# Side-chain requirements of a minibinder against a Spongiibacteraceae thioesterase

The surface that the binder covers on this Spongiibacteraceae thioesterase is built from strands and adjoining loops. It presents a hydrophobic patch of leucine, valine, isoleucine and proline, accompanied by a histidine, an aspartate and several basic side chains. The binder is a helical miniprotein of 65 residues. All structures and outcomes described here are computed predictions, and none has been checked by experiment.

Target sequence: MATHWDYPQPFIITVAVDDQHIDELGHTNNRIYNDWCEQAAWAHSTELGLTGKDYREMKIAMAIHEANYHYLAPSFVGDNISVATWLTGCDGRLTMQRSFQMINNSTGQCLFRGSWQLVCINLSTNKPSRMPAAFIETYVPAVVV

Starting binder sequence: NYFYEGKTDEELEKDIRDIFEEYKEDGDIVEDILDIIDYAGTYSPKQKLVMLKEYLEEIEEEEKQ

The two are predicted to dock like this:
Amino acid sequence: MATHWDYPQPFIITVAVDDQHIDELGHTNNRIYNDWCEQAAWAHSTELGLTGKDYREMKIAMAIHEANYHYLAPSFVGDNISVATWLTGCDGRLTMQRSFQMINNSTGQCLFRGSWQLVCINLSTNKPSRMPAAFIETYVPAVVV
Amino acid sequence: NYFYEGKTDEELEKDIRDIFEEYKEDGDIVEDILDIIDYAGTYSPKQKLVMLKEYLEEIEEEEKQ
Repeated sequence: MATHWDYPQPFIITVAVDDQHIDELGHTNNRIYNDWCEQAAWAHSTELGLTGKDYREMKIAMAIHEANYHYLAPSFVGDNISVATWLTGCDGRLTMQRSFQMINNSTGQCLFRGSWQLVCINLSTNKPSRMPAAFIETYVPAVVV
Repeated sequence: NYFYEGKTDEELEKDIRDIFEEYKEDGDIVEDILDIIDYAGTYSPKQKLVMLKEYLEEIEEEEKQ
């Protein structure tokens, strides 16, 4: 069976559900999926060539302005999950969009969809700022549409 | 900054609209102005105007290069 990803060319990390992820209801706490989004996003950005250290040194960041998360199905201890992410837009000036999808490799079920609206922020002032050349050169070519 | 000194929120909101009118023929700049206003949703009119003015100054500096 083919895995159905929403977009071509996903960047994928694999995570395993363990006891520390489980809430009192016996399934993965929703907060954990949010953590996996951030883990995947940083891993993807690192693979593309920009790390959190680069953001701090340049004092500029693509920061989350809005996040939308949809929790579609539960997961349980022992489940193996593919966490996919894509850049779905980047204007090369101020804004970028990132999407997420998670599929339970144990069941084939889509567990999660998410998106971020990101804005380029000057970390010294916390105000919107123009993307530096390094961001444009790194992120614009990686957009999958 | 002195351009907002002594102005009411209503007057500052008009100044923001005037910026939009000034740049309305530049699609990229208008899009950025709208994105900044969205980002600054609950900020005061003064804070929004400062953000816009500083961003537009960055564009001007880029054009000098």

From the binder's second helix, Ile36 and Tyr39 cover the patch formed by target Leu94, Val119, Ile121 and Pro128, while Asp28, Glu31 and Asp32 pair with target Arg93. The third helix runs along the target from Lys127 to Arg130. Each step alters the running best, which is initially the starting design.

## 1. Glu54 to Met and Glu58 to Phe

With Glu54 changed to Met and Glu58 to Phe, the binder's predicted hold on the target loosens greatly. Glu54 ordinarily forms a salt bridge with target Lys127, and Glu58 hydrogen-bonds to target Ser129 and the backbone of Arg130. Neither hydrophobic replacement can supply these bonds, which may explain why the variant cannot be placed reliably. The starting design is retained.

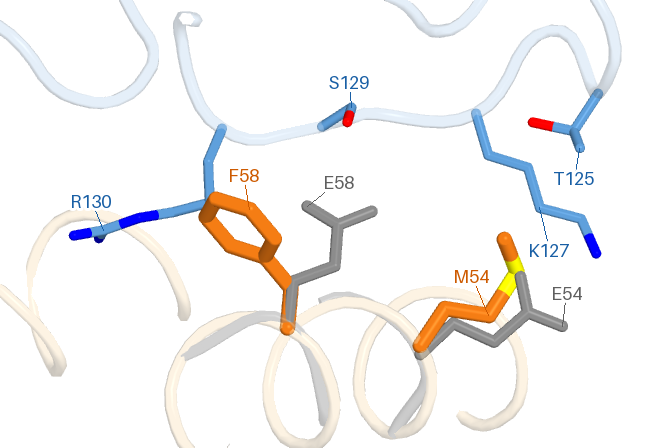
Glu58 to Phe and Glu54 to Met, laid onto the earlier pose, with old side chains in gray, new ones in orange and target residues, including Lys127, Ser129 and Arg130, in blue. Throughout, dashed lines are the polar contacts of just the one model drawn; a bond that most other predictions lack is treated as absent in the text.

## 2. Asp28 to Phe, Tyr39 to Phe and Met51 to Ser

In the variant combining Asp28 to Phe, Tyr39 to Phe and Met51 to Ser, the modelled interaction is much weakened, and the changes are discarded. No dependable binding geometry emerges. The changes remove a charge that pairs with target Arg93, the hydroxyl of the ring on the hydrophobic patch, and a long side chain lying against target Lys127 and Pro128. Their individual costs cannot be separated.

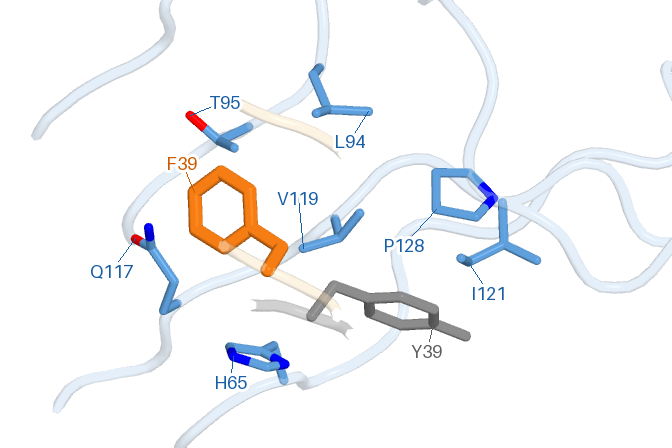
Tyr39 to Phe, among target residues including His65, Val119, Ile121 and Pro128.

## 3. Glu31 to Asp and Asp38 to Glu

Changing Glu31 to Asp and Asp38 to Glu reduces predicted affinity, so the starting design stands. The shortened residue 31 gives up its salt bridge to target Arg93, and the lengthened residue 38 its hydrogen bond to target His65, each now only grazing its partner. Target Arg130 also loses its salt bridge with binder Asp32 and its packing with Glu58. Since charge is conserved, side-chain reach appears to matter.

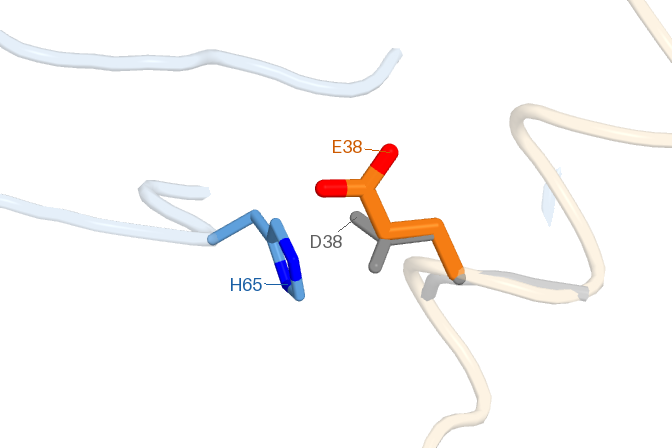
Asp38 to Glu, beside target His65.

## 4. Leu34 to Ala and Tyr39 to Trp

With Leu34 changed to Ala and Tyr39 to Trp, the binder's computed hold tightens, and both changes enter the running best. Trp39 rests against the same target residues as the tyrosine: His65, Val119, Ile121 and Pro128. Its larger ring system plausibly covers them more fully. Position 34 has no persistent target contact in either form, although alanine could contribute by favoring the helix.

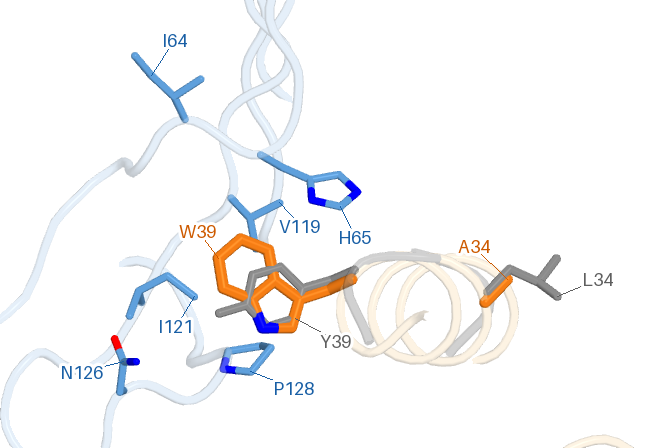
Tyr39 to Trp and Leu34 to Ala, with target residues including His65, Val119, Ile121 and Pro128.

## 5. Asp28 to Gln and Tyr55 to Met

In the variant carrying Asp28 to Gln and Tyr55 to Met, the predicted interaction is severely weakened, and neither change is kept. Tyr55 normally lies against target Leu94, Ser129 and Arg130 and hydrogen-bonds to that arginine. Methionine lacks both ring and hydroxyl, while glutamine cannot reproduce the salt bridge from Asp28 to target Arg93. Either loss could be responsible, and the variant's placement is too uncertain to interpret.

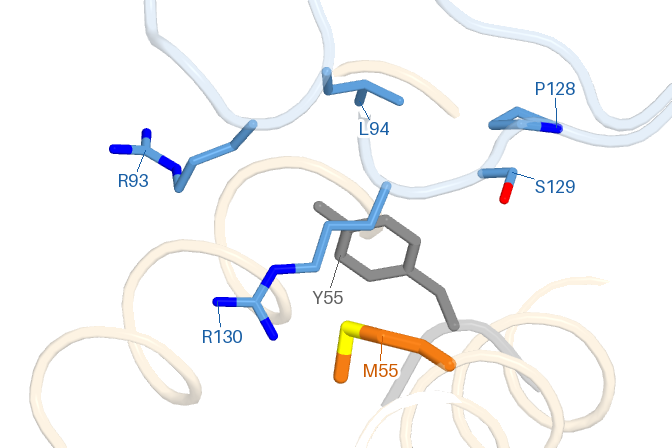
Tyr55 to Met, near target Arg93, Leu94, Pro128, Ser129 and Arg130.

## 6. Asp38 to Thr and Trp39 to Ser

Changing Asp38 to Thr and Trp39 to Ser sharply reduces expected affinity, leaving the running best as it was. The complex has no well-defined arrangement. Serine is small and polar, so it probably leaves bare the hydrophobic patch that tryptophan covers. Replacing Asp38, the hydrogen-bond partner of target His65, may add to the cost.

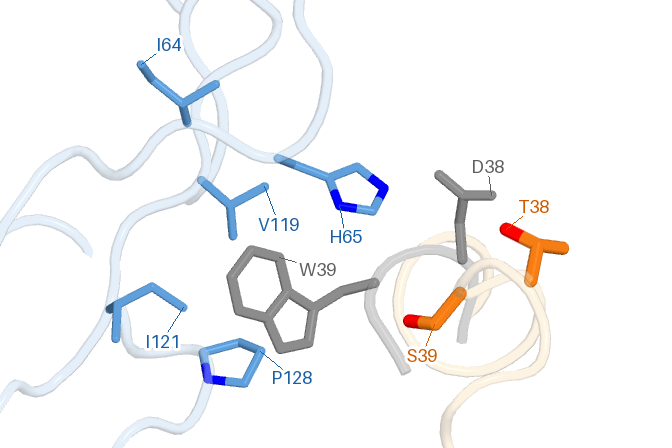
Trp39 to Ser and Asp38 to Thr, laid onto the earlier pose near target His65, Val119, Ile121 and Pro128.

## 7. Glu54 to Arg and Glu62 to Leu

With Glu54 changed to Arg and Glu62 to Leu, the modelled hold loosens considerably, and the pair is dropped. Arg54 puts a positive charge where glutamate paired with target Lys127, and it makes no lasting contact. Leu62 still touches target Arg130 but cannot form a salt bridge. That arginine also loses its salt bridge to binder Asp32, its hydrogen bond to Tyr55 and its packing with Ile59. A new contact between binder Trp39 and target Ala63 evidently does not compensate.

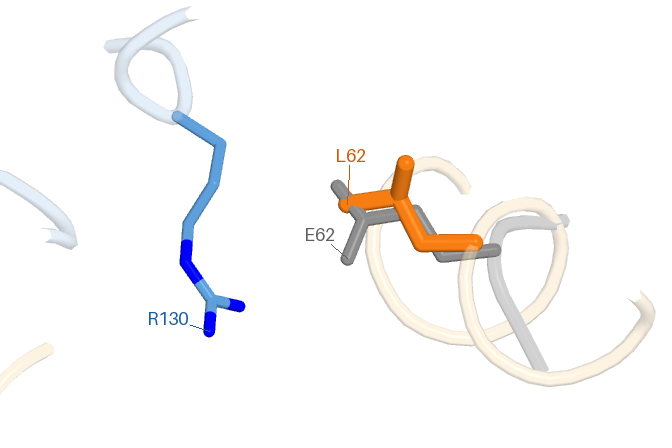
Glu62 to Leu, beside target Arg130.

## 8. Ile36 to Phe and Glu54 to Phe

In the variant with Ile36 to Phe and Glu54 to Phe, the computed interaction is far weaker, and the running best stands. No credible complex is obtained. Ile36 fits against target Leu94 and Pro128, where a phenyl ring may be too bulky, and position 54 again loses the charge that complements target Lys127.

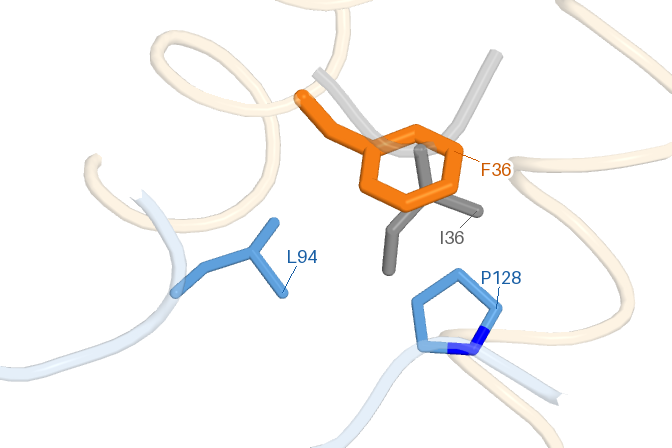
Ile36 to Phe, with target Leu94 and Pro128.

## 9. Tyr55 to Glu and Glu62 to Tyr

Changing Tyr55 to Glu and Glu62 to Tyr greatly reduces predicted affinity, and the exchange is not adopted. Both original residues engage target Arg130, through a hydrogen bond and a salt bridge respectively. Although composition is unaltered, the binder's position becomes uncertain, suggesting that the ring and the acid cannot serve from each other's places.

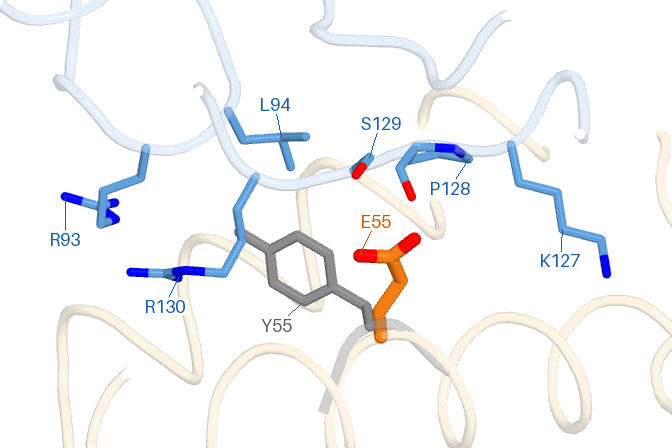
Tyr55 to Glu, laid onto the earlier pose near target residues including Leu94, Ser129 and Arg130.

## 10. Glu31 to Gln, Asp35 to Glu and Trp39 to Ile

With Glu31 changed to Gln, Asp35 to Glu and Trp39 to Ile, the expected hold loosens markedly, and all are set aside. Gln31 only brushes target Arg93, without a salt bridge. Ile39 still meets target His65, Val119 and Pro128 but no longer reaches Ile121. Glu35 stays against target Thr95, and neither position 31 nor 35 now holds a negative charge near target Asp91. Any relief of repulsion is apparently outweighed by the losses.

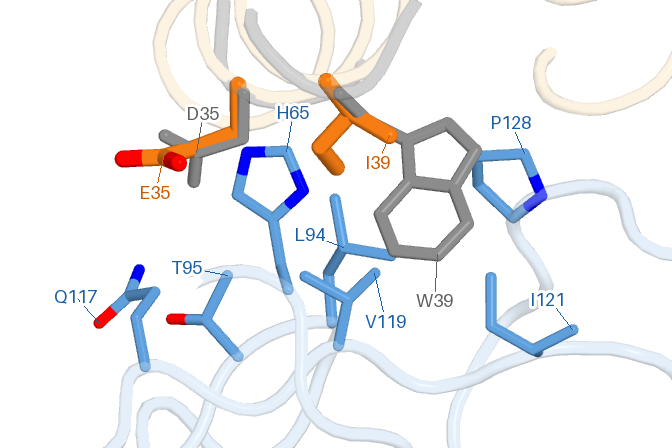
Trp39 to Ile and Asp35 to Glu, with target residues including His65, Thr95, Val119, Ile121 and Pro128.

## 11. Thr8 to Ser and Tyr55 to Leu

In the variant bearing Thr8 to Ser and Tyr55 to Leu, the modelled interaction is greatly weakened, so neither change is retained. The binder finds no reliable orientation. Thr8 sits in a loop without sustained target contact, making Tyr55 the likelier cause. Leucine preserves hydrophobicity but offers target Arg130 neither a flat ring nor a hydroxyl.

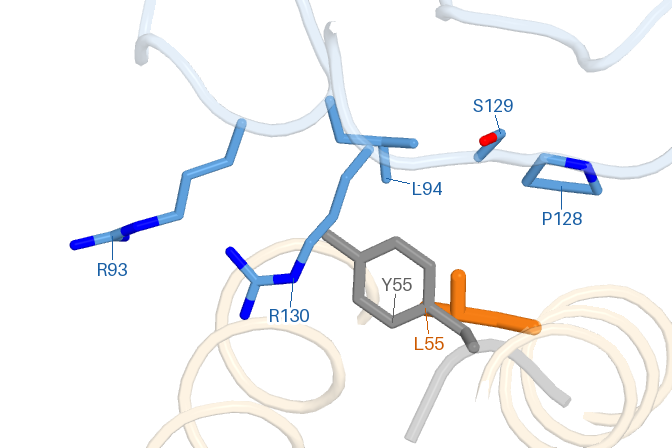
Tyr55 to Leu, near target Arg93, Leu94, Pro128, Ser129 and Arg130.

## 12. Gln47 to Glu and Leu56 to Ile

Changing Gln47 to Glu and Leu56 to Ile enhances predicted affinity, and both changes are carried forward. These third-helix positions make no consistent contact with the target before or after, so the contacts do not explain the gain. Altered packing within the binder or long-range attraction to the basic site is conceivable.

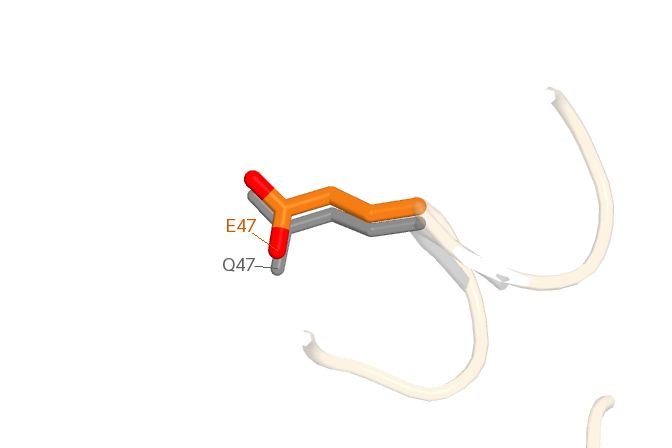
Gln47 to Glu, with no target residue close enough to be drawn.

## 13. Ile33 to Leu, Asp35 to Asn and Thr42 to Gly

With Ile33 changed to Leu, Asp35 to Asn and Thr42 to Gly, the computed hold tightens, and the variant becomes the running best. Asn35 keeps the contact with target Thr95 while removing a negative charge near target Asp91, plausibly easing repulsion with little change in shape. Positions 33, in the second helix, and 42, in a loop, have no regular target contact but may contribute indirectly.

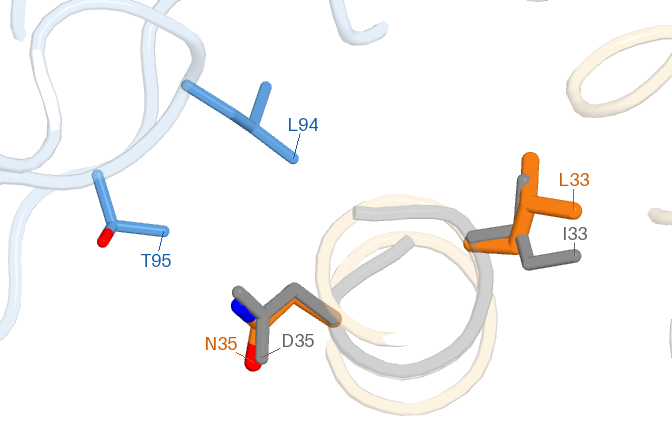
Asp35 to Asn and Ile33 to Leu, with target Leu94 and Thr95.

## 14. Glu54 to Gln, Tyr55 to Val and Glu62 to Lys

In the variant combining Glu54 to Gln, Tyr55 to Val and Glu62 to Lys, the predicted interaction is much weaker, and the changes are discarded. Gln54 loses the salt bridge to target Lys127, and Val55 touches only target Arg130, without a hydrogen bond. Lys62, now sharing that arginine's charge, leaves it and merely skims target Ile136. Binder Glu58 also loses its packing against Arg130, suggesting a broad loosening along the third helix.

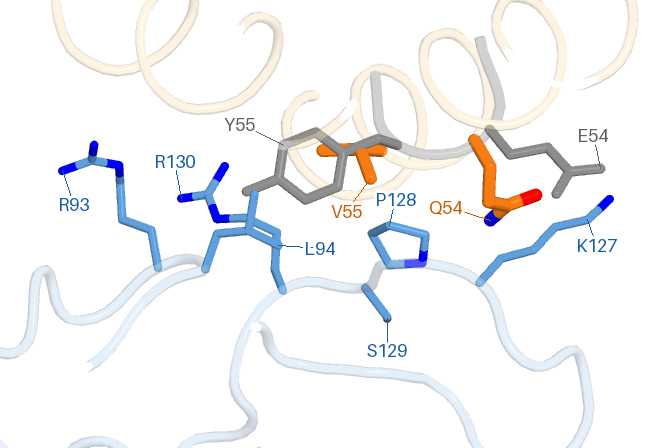
Tyr55 to Val and Glu54 to Gln, with target residues including Leu94, Lys127, Ser129 and Arg130.

## 15. Glu31 to Met and Asp32 to Phe

Changing Glu31 to Met and Asp32 to Phe strongly reduces expected affinity, and the running best is kept. Both acids lie near target Asp91, but they also pair with target Arg93, and Asp32 additionally bridges to Arg130 and touches Leu94. The variant yields no trustworthy structure of the complex, so presumably these attractions are worth more than the repulsion removed.

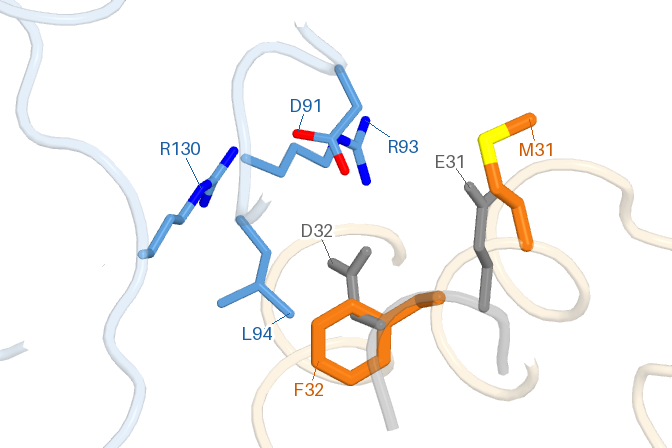
Asp32 to Phe and Glu31 to Met, with target Asp91, Arg93, Leu94 and Arg130.

## 16. Asp38 to Ser and Val50 to Glu

With Asp38 changed to Ser and Val50 to Glu, the modelled hold is essentially unchanged, and the running best is not replaced. Ser38 preserves the hydrogen bond to target His65, suggesting that a short polar side chain can serve here without a charge. Position 50 makes only glancing contact with target Lys127 in either form.

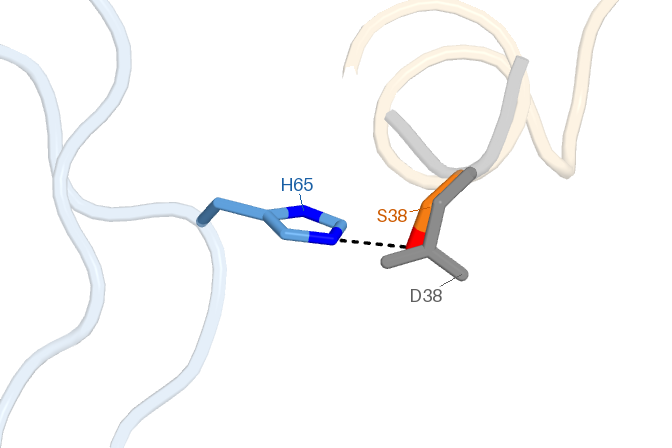
Asp38 to Ser, beside target His65.

## The resulting design and what the target favors

The best design overall comes from step 13 and is predicted to bind far better than the start. It carries Ile33 to Leu, Leu34 to Ala, Asp35 to Asn, Tyr39 to Trp, Thr42 to Gly, Gln47 to Glu and Leu56 to Ile.

Final binder sequence: NYFYEGKTDEELEKDIRDIFEEYKEDGDIVEDLANIIDWAGGYSPKEKLVMLKEYIEEIEEEEKQ

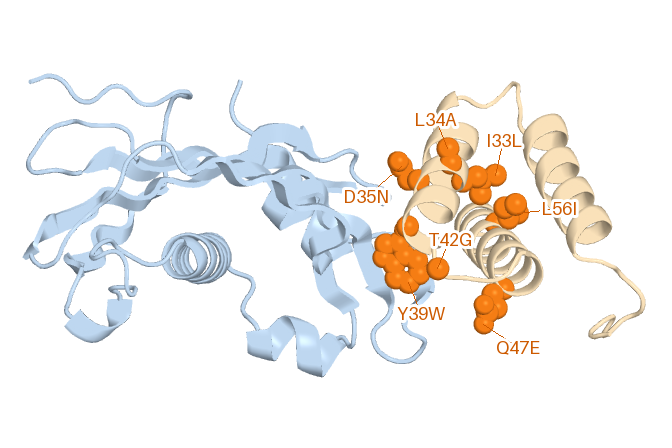
The whole final complex, with the target in pale blue, the binder in pale orange and side chains that differ from the start as orange spheres.

Because every step combines changes, preferences at single positions remain inferences. The predictions favor two aromatic anchors: tryptophan at binder position 39, over target His65, Val119, Ile121 and Pro128, and tyrosine at 55, against target Leu94, Ser129 and Arg130. Binder Ile36, Met51 and Ile59 supply supporting nonpolar contacts.

Around these anchors, the predictions favor acids at binder positions 28, 31 and 32 for target Arg93, at 54 for Lys127, and at 32 and 62 for Arg130, with binder Glu58 hydrogen-bonding to the Ser129 and Arg130 loop. Neutral asparagine appears to suit position 35, near target Asp91, and a short hydrogen-bonding residue, aspartate or serine, suits 38. They disfavor non-aromatic residues at either anchor, added bulk at 36, and any change that shortens, neutralizes or reverses the charge of an acid engaged in a salt bridge.